The target is a C40 family peptidase from Chlorobium. The site of interest spans helix, strand and loop residues, with a hydrophobic patch bordered by arginines and acidic side chains.

Target sequence: MAAVLPVKVSGQSMERLFTAVRERLGTAYRWGGTALDGFDCSGFVQYLYEDSFQLLMPRTSSDMATLGEVVPRKQLKPGDLVFFSNGGKTIDHVGVYMGENSFAHVSTSRGVRVDRLDSRYFDKRYACAARIIKRK

The binder is a 118-residue nanobody that starts as: QVQLVESGGGLVQPGGSLRLSCAASGFTFSNYEMNWYRQVPGQGLEWVTSIDTGGNTYYADSVKGRFTVSRDNPKSTVSLQMNSLKPEDTGVYYCMASIFSGGLKQHWGQGTQVTVSS

Modelled complex:
């Protein structure tokens, strides 16, 4: 597994990620969605990673959680994946860390949004993080 | 210098109302999404409401129907009308401005205390 490393990406790709998130704010939640007319949580990550980094990600949040390097919460960098569970061992939600203790994801009620990791709701549900891309 | 200054907090009895205001300076206010967060004693930070650059509003379930967020771009202010206040609304209320500009940027106010108690 030593040969499996985070993919190095350019500053331009990172700026593309931020732009893609901004352009998609408010896009509706759609169970099973992977397209611009609606996303679920992992479908949005698939979209962002393909659009910004040309990387094909697994379909489910639990599969995504097995990839890349494990990242301690205090060492999060923009682009890292953050994972949540609803009181158990099962990962059922994923977002992309944006910096500022905040992450982009798809809310079932509010669509694509940026929320804070240290908010009560998400802090309580935080499970782990993974690094798939790394700034050169 | 970027500044956000909240005002309008205070002590109010259950069922009462308060109007919070957040005065912004040092940035192009109309380009920012504006947010209200609160910190309730013994608990973490809690998102309350947001108003985006197009004026669309979003509310936490716990405040829907009771709170109304608005913005006045010419005056660079965001306001929060809080009605039917409950003891669980007690906390420090923070104004936060966010924008994507070469990355996510967030600016925070210092907070204003709201206490709902009989």
């Amino acid at each position: 597994m030593a040969a499996v490393l985070p993919v190095k990406v350019s500053g331009q790709s990172m700026e593309r990620l931020f732009t893609a998130v901004r352009e998609r704010l408010g896009t509706a939640y759609r169970w099973g969605g992977t397209a611009l007319d609606g996303f679920d949580c992992s479908g949005f990550v698939q979209y962002l990673y393909e659009d910004s980094f040309q990387l094909l990600m697994p379909r489910t949040s639990s599969d995504m959680a097995t990839l890349g390097e494990v990242v301690p919460r205090k060492q999060l960098k923009p682009g890292d994946l953050v994972f949540f569970s609803n009181g158990g061992k099962t990962i059922d939600h994923v977002g992309v860390y944006m910096g500022e203790n905040s992450f982009a994801h798809v809310s079932t009620s509010r669509g694509v949004r940026v929320d804070r990791l240290d908010s009560r709701y998400f802090d309580k549900r935080y499970a782990c993080a993974a690094r798939i891309i790394k700034r050169k | 210098q970027v500044q956000l200054v909240e005002s309008g907090g205070g002590l109010v009895q259950p069922g009462g109302s308060l109007r919070l205001s957040c005065a912004a300076s040092g940035f192009t206010f109309s380009n920012y999404e504006m947010n209200w967060y609160r910190q309730v004693p013994g608990q973490g930070l809690e998102w309350v409401t947001s108003i985006d650059t197009g004026g669309n509003t979003y509310y936490a379930d716990s405040v829907k129907g009771r709170f109304t967020v608005s913005r006045d771009n010419p005056k660079s202010t965001v306001s929060l009308q809080m009605n039917s206040l409950k003891p669980e609304d007690t906390g420090v209320y923070y104004c936060m401005a966010s924008i994507f500009s070469g990355g996510l940027k967030q600016h925070w106010g210092q907070g204003t205390q709201v206490t709902v108690s009989s």

All structures and binding effects here are computed estimates that would still need confirming by experiment. Numbering runs sequentially along each chain and follows no antibody scheme.

In the starting model, the binder's CDR3 loop lies across the hydrophobic patch. Its framework meets the arginines: binder Y37 and W108 rest against target R116, binder W47 against target R110, and binder Q43, L45 and E46 engage target R120. Every mutation below is made in the binder, on the best design so far, which we call the template.

## Design 1: positions 104 and 106

We begin in CDR3, with L to F at position 104 and Q to D at position 106. The leucine touches target M98 and E100, while the glutamine hydrogen-bonds to target S102 and R116. True or false: this design binds less well than the template.

True, and by a wide predicted margin. No reliable pose emerges. A bulkier ring may fit poorly, or target E100 may repel the new aspartate.

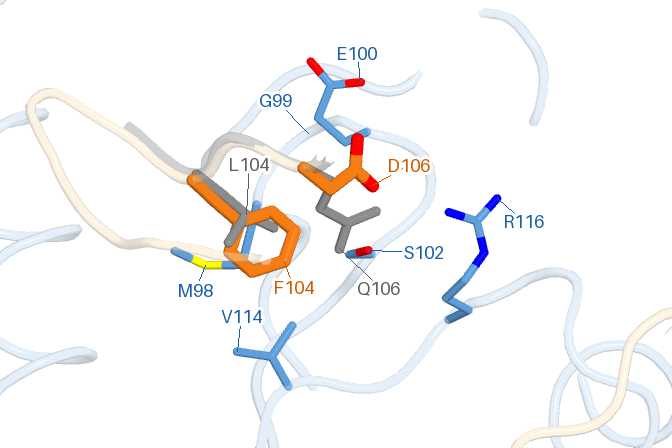
L to F at 104 and Q to D at 106, with old side chains gray, new ones orange, and target residues including M98, E100 and R116 blue. Each close-up shows one of several predicted models, with close polar atoms joined by dashes; the text counts only contacts that most of the models share.

## Design 2: positions 100 and 102

Next come F to M at position 100 and G to L at position 102. The phenylalanine nestles among target F18, V21, R22, M98 and V114, and the glycine grazes target F18. Is binding tightened or loosened?

Greatly loosened, the prediction says, with no convincing placement for the binder. Flexible methionine may be a poor substitute for a flat ring, and replacing glycine could also strain the loop.

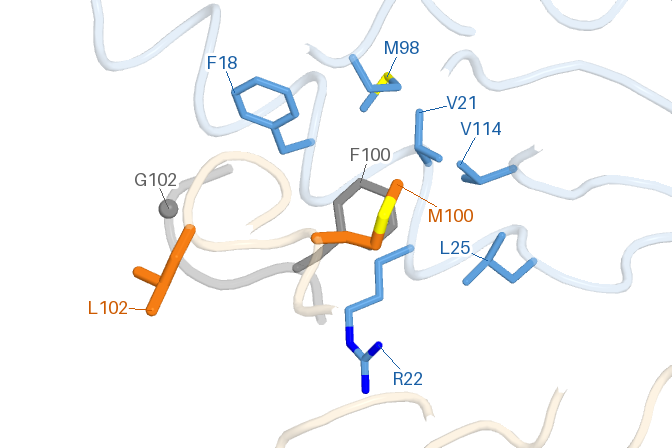
F to M at 100 and G to L at 102, near target F18, V21 and R22.

## Design 3: positions 98 and 99

This design changes S to F at position 98 and I to Y at position 99. Neither original residue holds a steady contact with the target. Would a colleague be right to expect poorer binding?

No, predicted binding is stronger, and this becomes the template. Binder F98 now lies against target S102, V114, D115 and R116, while binder Y99 finds no lasting partner. Binder Q106 also gains a hydrogen bond to the backbone of target E100. Covering more strand surface with a ring plausibly helps, though the two mutations are not tested separately.

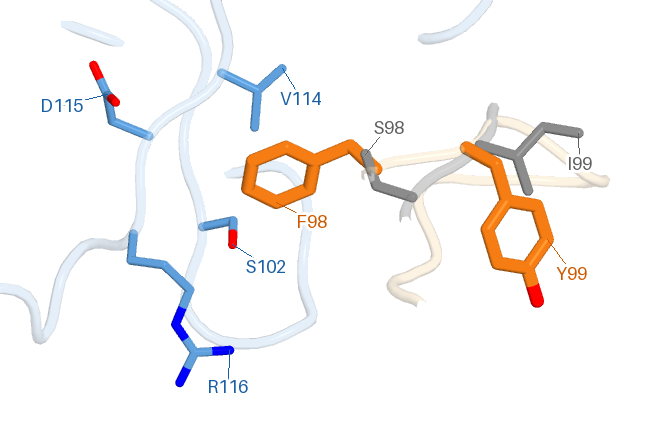
S to F at 98 and I to Y at 99, with target S102, V114, D115 and R116.

## Design 4: positions 100 and 103

Here we have F to A at position 100 and G to I at position 103. The ring contacts target F18, V21 and R22, whereas the glycine only brushes target F18. Does the pair bring stronger binding?

No, computed binding weakens sharply, and the pose becomes uncertain. Alanine probably leaves the hydrophobic patch uncovered, and a larger side chain further along the loop does not appear to compensate.

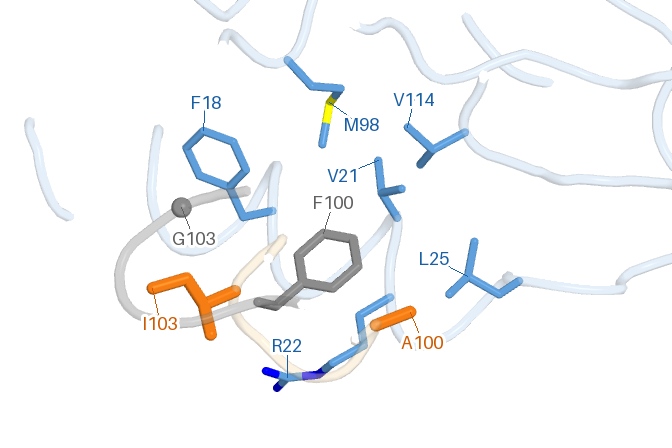
F to A at 100 and G to I at 103, overlaid on the template pose beside target F18, V21 and R22.

## Design 5: positions 50 and 104

S to N at position 50, in CDR2, accompanies L to G at position 104. The serine just reaches target R110 and R113, and the leucine now sits on target M98 and V114. True or false: binding falls below the template's.

True, far below in the prediction, which yields no dependable complex. Glycine removes a hydrophobic side chain and may leave the loop too mobile.

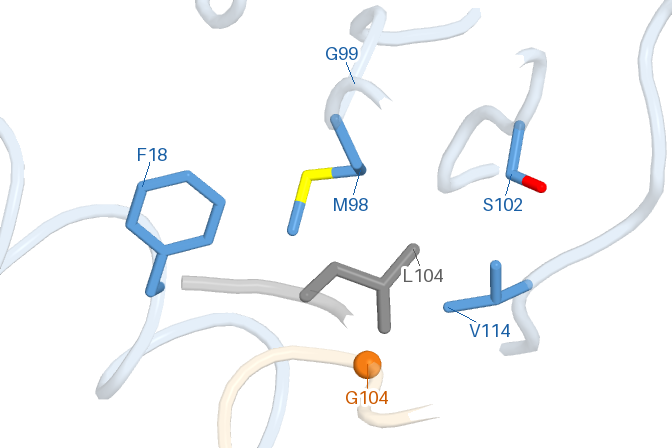
L to G at 104, overlaid on the template pose near target F18, M98 and V114.

## Design 6: positions 98 and 100

Two rings change: F to L at position 98 and F to D at position 100. The first covers target S102 and V114 through R116, the second target F18, V21 and R22. Does the grip tighten or loosen?

It is predicted to loosen severely, with no trustworthy pose. Aspartate could in principle pair with target R22, but burying a charge among hydrophobic neighbors probably costs more.

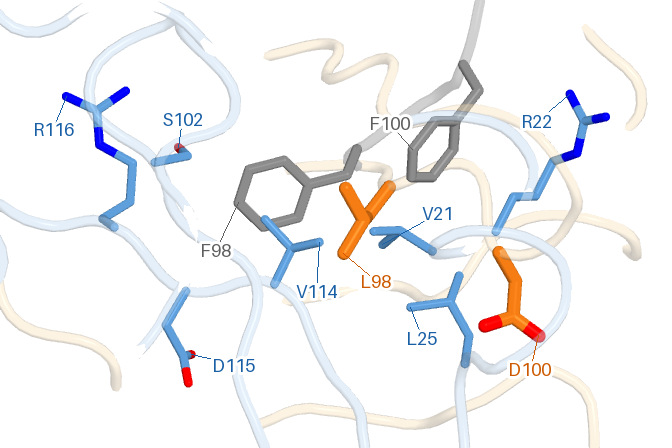
F to L at 98 and F to D at 100, overlaid on the template pose with target V21, R22 and V114.

## Design 7: positions 100 and 104

Now take F to Y at position 100 with L to N at position 104. The phenylalanine leans on target F18, V21 and R22, and the leucine on target M98 and V114. A colleague suspects weaker binding; is that so?

Yes, modelled binding is much weaker, and the binder has no clear placement. Both mutations bring polar groups to a greasy surface, where they may shed water without finding hydrogen-bond partners.

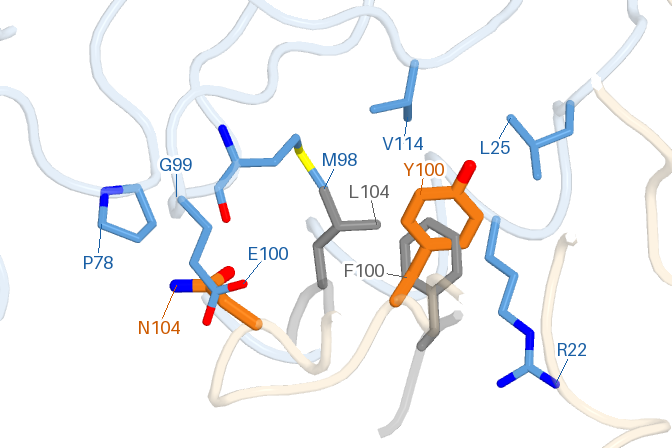
F to Y at 100 and L to N at 104, with target R22, L25, M98 and V114.

## Design 8: positions 58 and 104

This pair is Y to E at position 58 and L to H at position 104. The CDR2 tyrosine rests against target R110, and the leucine against target M98 and V114. Does stronger binding result?

No, predicted binding drops steeply. Without a reliable pose, we cannot tell whether the glutamate reaches the arginine. Histidine, flatter and more polar than leucine, may suit the patch poorly.

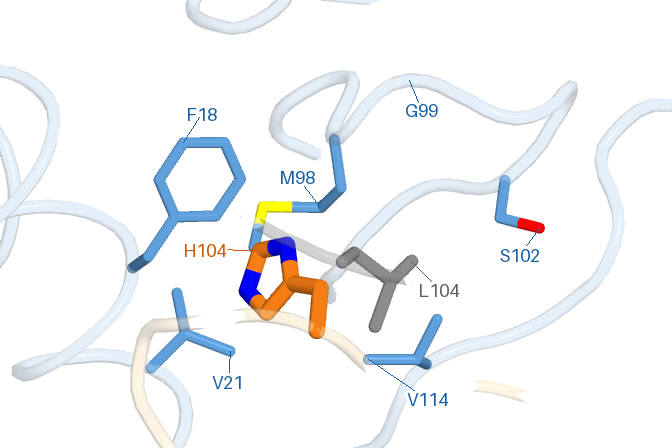
L to H at 104, overlaid on the template pose near target F18, M98 and V114.

## Design 9: positions 98 and 104

The mutations are F to L at position 98 and L to I at position 104. The ring spans target S102, V114, D115 and R116, and the original leucine meets target M98 and V114. True or false: the binder no longer holds on as well.

True, with a large computed loss. Binder L98 keeps only target V114, while binder I104 touches target M98, G99 and E100. Despite gains elsewhere, including a hydrogen bond from binder S50 to target R113, the result suggests that shape matters as well as hydrophobicity.

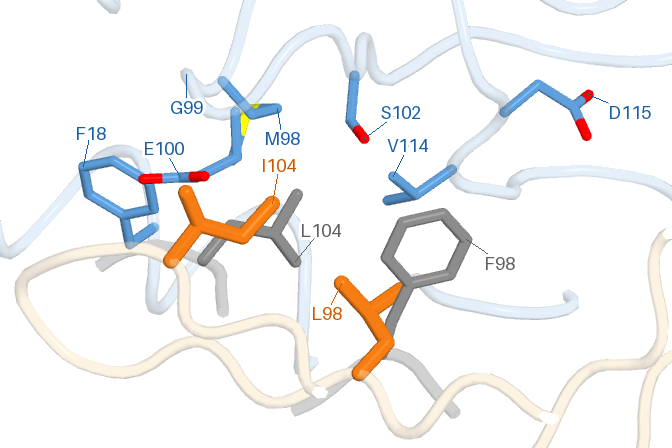
F to L at 98 and L to I at 104, with target M98, G99, E100 and V114.

## Design 10: positions 58 and 103

Y to D at position 58 comes with G to L at position 103. The tyrosine lies along target R110, and the glycine skims target F18. Is the result tighter or looser?

Much looser, by the look of the model. Binder D58 forms a salt bridge with target R110, and binder L103 contacts target F18. However, binder E33 loses its salt bridge to target R113, and binder F98 slips off target S102 and D115. The new contacts may come at the price of better ones.

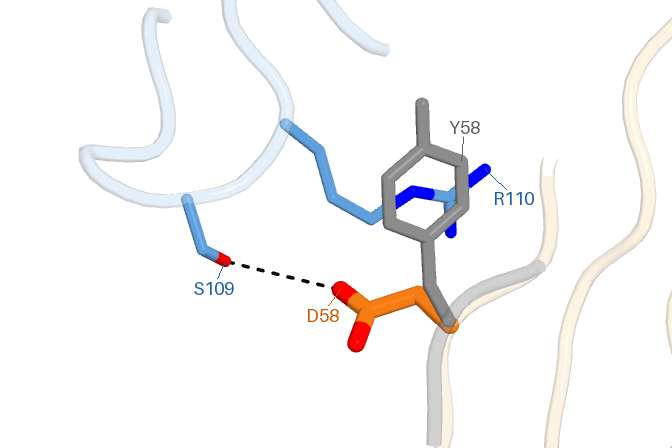
Y to D at 58, beside target S109 and R110.

## Design 11: positions 104 and 106

Consider L to R at position 104 and Q to T at position 106. The leucine covers target M98 and V114. The glutamine hydrogen-bonds to target S102, R116 and the E100 backbone. Is a colleague who expects poorer binding correct?

Yes, predicted binding is far poorer, with no settled pose. Arginine would put a charge on hydrophobic ground, and threonine is probably too short to keep the glutamine's contacts.

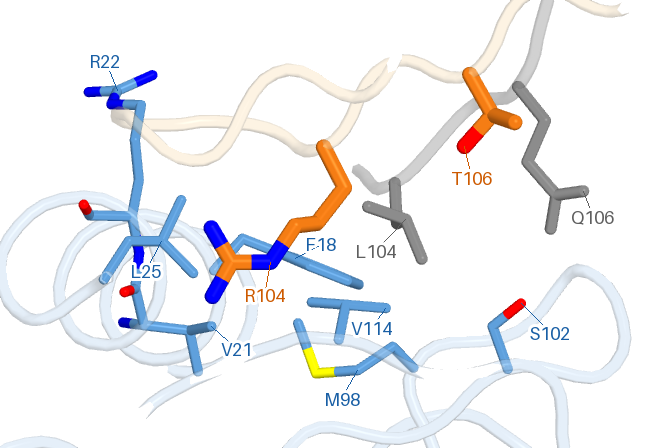
L to R at 104 and Q to T at 106, overlaid on the template pose with target M98, S102 and V114.

## Design 12: positions 50 and 100

Here S to D at position 50 joins F to Y at position 100. The serine makes glancing contact with target R110 and R113, and the phenylalanine presses on target F18, V21 and R22. Does this strengthen binding?

No, binding is predicted to weaken. Binder D50 gains a salt bridge to target R113, but binder Y100 retains only target R22. The added hydroxyl may displace the ring from its hydrophobic partners, outweighing the new charge pair.

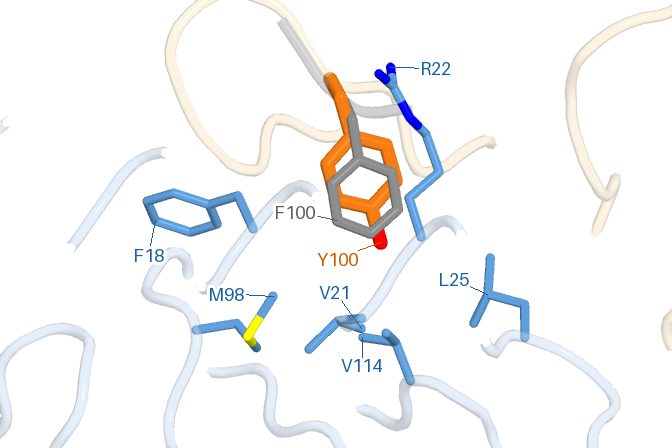
F to Y at 100, with target F18, V21, R22 and L25.

## Design 13: positions 102 and 106

This design makes G to R at position 102 and Q to L at position 106. The glycine has no steady partner, while the glutamine hydrogen-bonds to target E100, S102 and R116. True or false: the design binds less well than the template.

False; it binds better in the model and becomes the new template. Binder R102 forms a salt bridge with target E15, and binder L106 touches target E100 without the old hydrogen bonds.

Other loop contacts shift too. Binder Y99 and the backbone of binder F100 now hydrogen-bond to target R22, and the latter's ring reaches target L25. Binder F98 lets go of target S102 and D115. The charge pair and a closer fit around target R22 may together explain the gain.

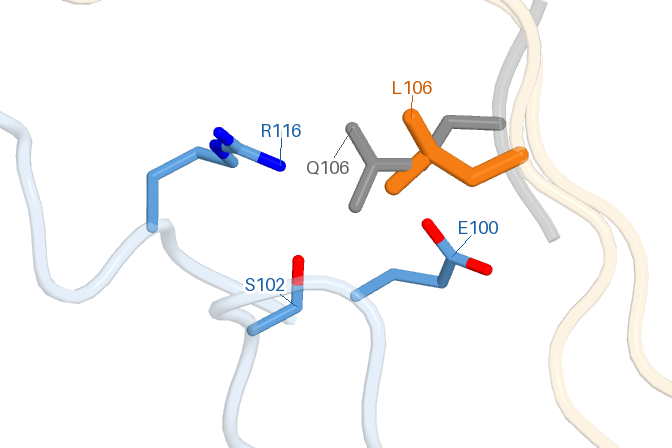
Q to L at 106, with target E100, S102 and R116.

## Design 14: positions 58 and 104

Next are Y to F at position 58 and L to M at position 104. The tyrosine contacts target R110, and the leucine now contacts target E100. Do these mutations tighten binding or loosen it?

They loosen it considerably in the prediction. Binder F58 keeps target R110, binder M104 touches target E100 and S102, and binder R102 no longer rests against target E15. These modest changes do not explain so large a drop.

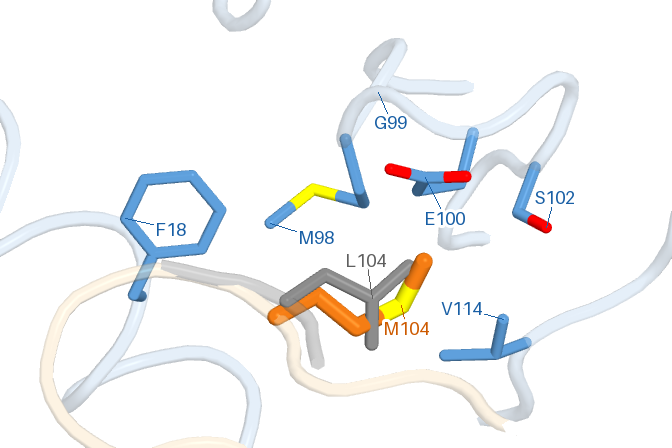
L to M at 104, near target M98, E100 and S102.

## Design 15: positions 99 and 100

Y to E at position 99 is paired with F to Y at position 100. The original tyrosine hydrogen-bonds to target R22, and the phenylalanine sits among target F18, V21, R22, L25, M98 and V114. Should we agree with a colleague who anticipates weaker binding?

Yes, computed binding is far weaker, and no pose is credible. As before, a hydroxyl at position 100 may disturb the hydrophobic fit, although the glutamate could share the blame.

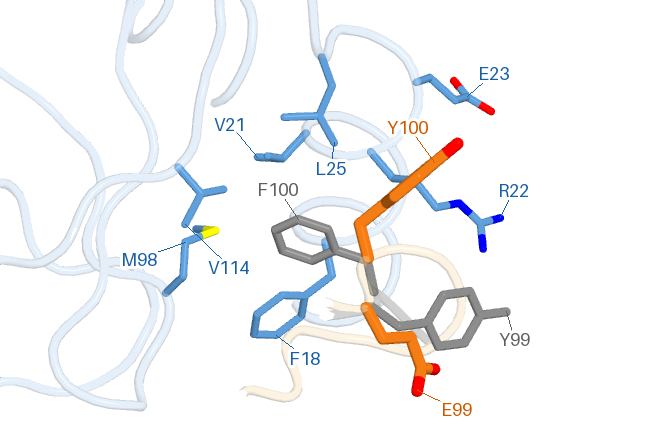
Y to E at 99 and F to Y at 100, overlaid on the template pose with target F18, R22, E23 and L25.

## Design 16: positions 50 and 99

Now come S to E at position 50 and Y to F at position 99. The serine scarcely reaches target R113, and the tyrosine hydrogen-bonds to target R22. Do they bring about stronger binding?

Yes, stronger binding is predicted, and both carry into the template. Binder E50 forms a salt bridge with target R113, and binder E33 gains contact with target L25. Binder F99 only grazes target R22, so the charge pair is the likelier contributor. Aspartate makes the same bridge in design 12, where the accompanying change at position 100 may mask a benefit.

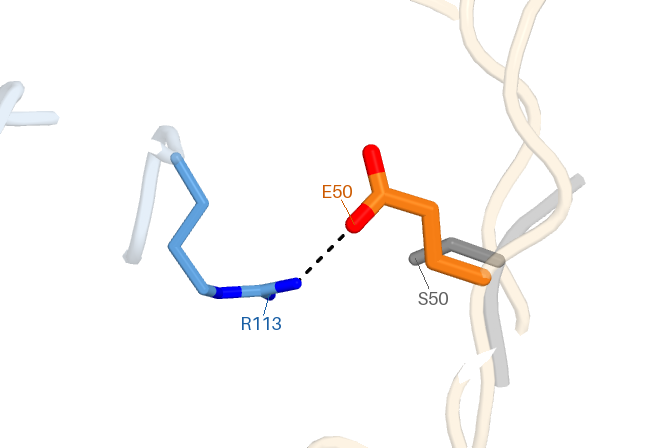
S to E at 50, beside target R113.

## Design 17: positions 102 and 104

This design combines R to N at position 102 with L to I at position 104. The arginine lies against target E15, and the leucine against target M98 and E100. True or false: binding falls short of the template's.

True, and the predicted shortfall is large. Binder N102 still touches target E15, binder I104 trades target E100 for target F18, and binder E33 loses target L25. Removing a positive charge near an acid may hurt, as may isoleucine's branching close to the backbone.

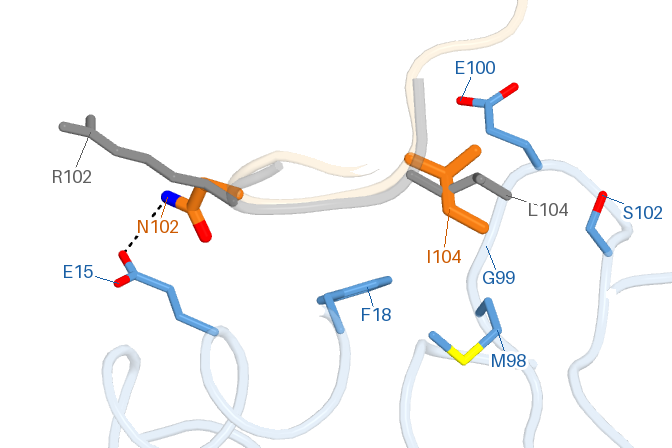
R to N at 102 and L to I at 104, with target E15, F18, M98 and E100.

## What this target wants

The best overall is design 16, predicted to bind far better than the start. Its net mutations are S to E at 50, S to F at 98, I to F at 99, G to R at 102 and Q to L at 106.

Final sequence: QVQLVESGGGLVQPGGSLRLSCAASGFTFSNYEMNWYRQVPGQGLEWVTEIDTGGNTYYADSVKGRFTVSRDNPKSTVSLQMNSLKPEDTGVYYCMAFFFSRGLKLHWGQGTQVTVSS

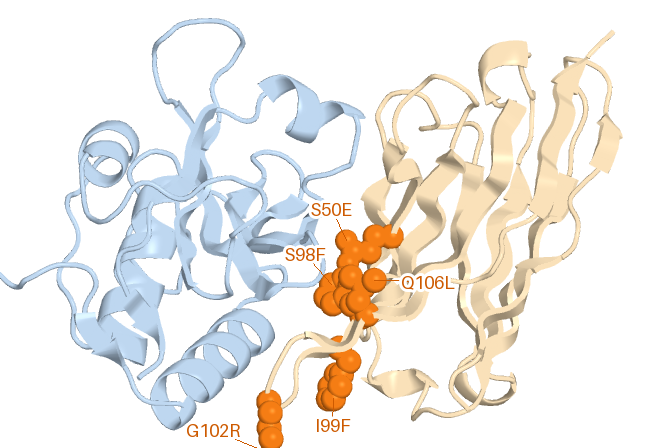
The final complex, with the target pale blue, the binder pale orange and side chains that differ from the start as orange spheres.

The predictions favor a precisely shaped hydrophobic CDR3. Binder F100 fills the patch formed by target F18, V21, R22, L25, M98 and V114. Beside it, binder F98 covers target V114, and binder L104 meets target M98 and E100. Positions 99 and 106 can accept hydrophobic residues at the expense of hydrogen bonds.

Around that core, the favored design places opposite charges together: binder E50 with target R113, binder R102 near target E15, and binder E46 with target R120. It also keeps aromatic rings against arginines, with binder Y37 and W108 on target R116, and binder W47 and Y58 on target R110.

The predictions argue against shrinking binder F98 or replacing binder F100, L104 or Y58, even with close relatives, and against bulky residues at binder G103. Because the mutations come in pairs, each of these preferences is an inference. New salt bridges appear worthwhile when the hydrophobic core keeps its fit.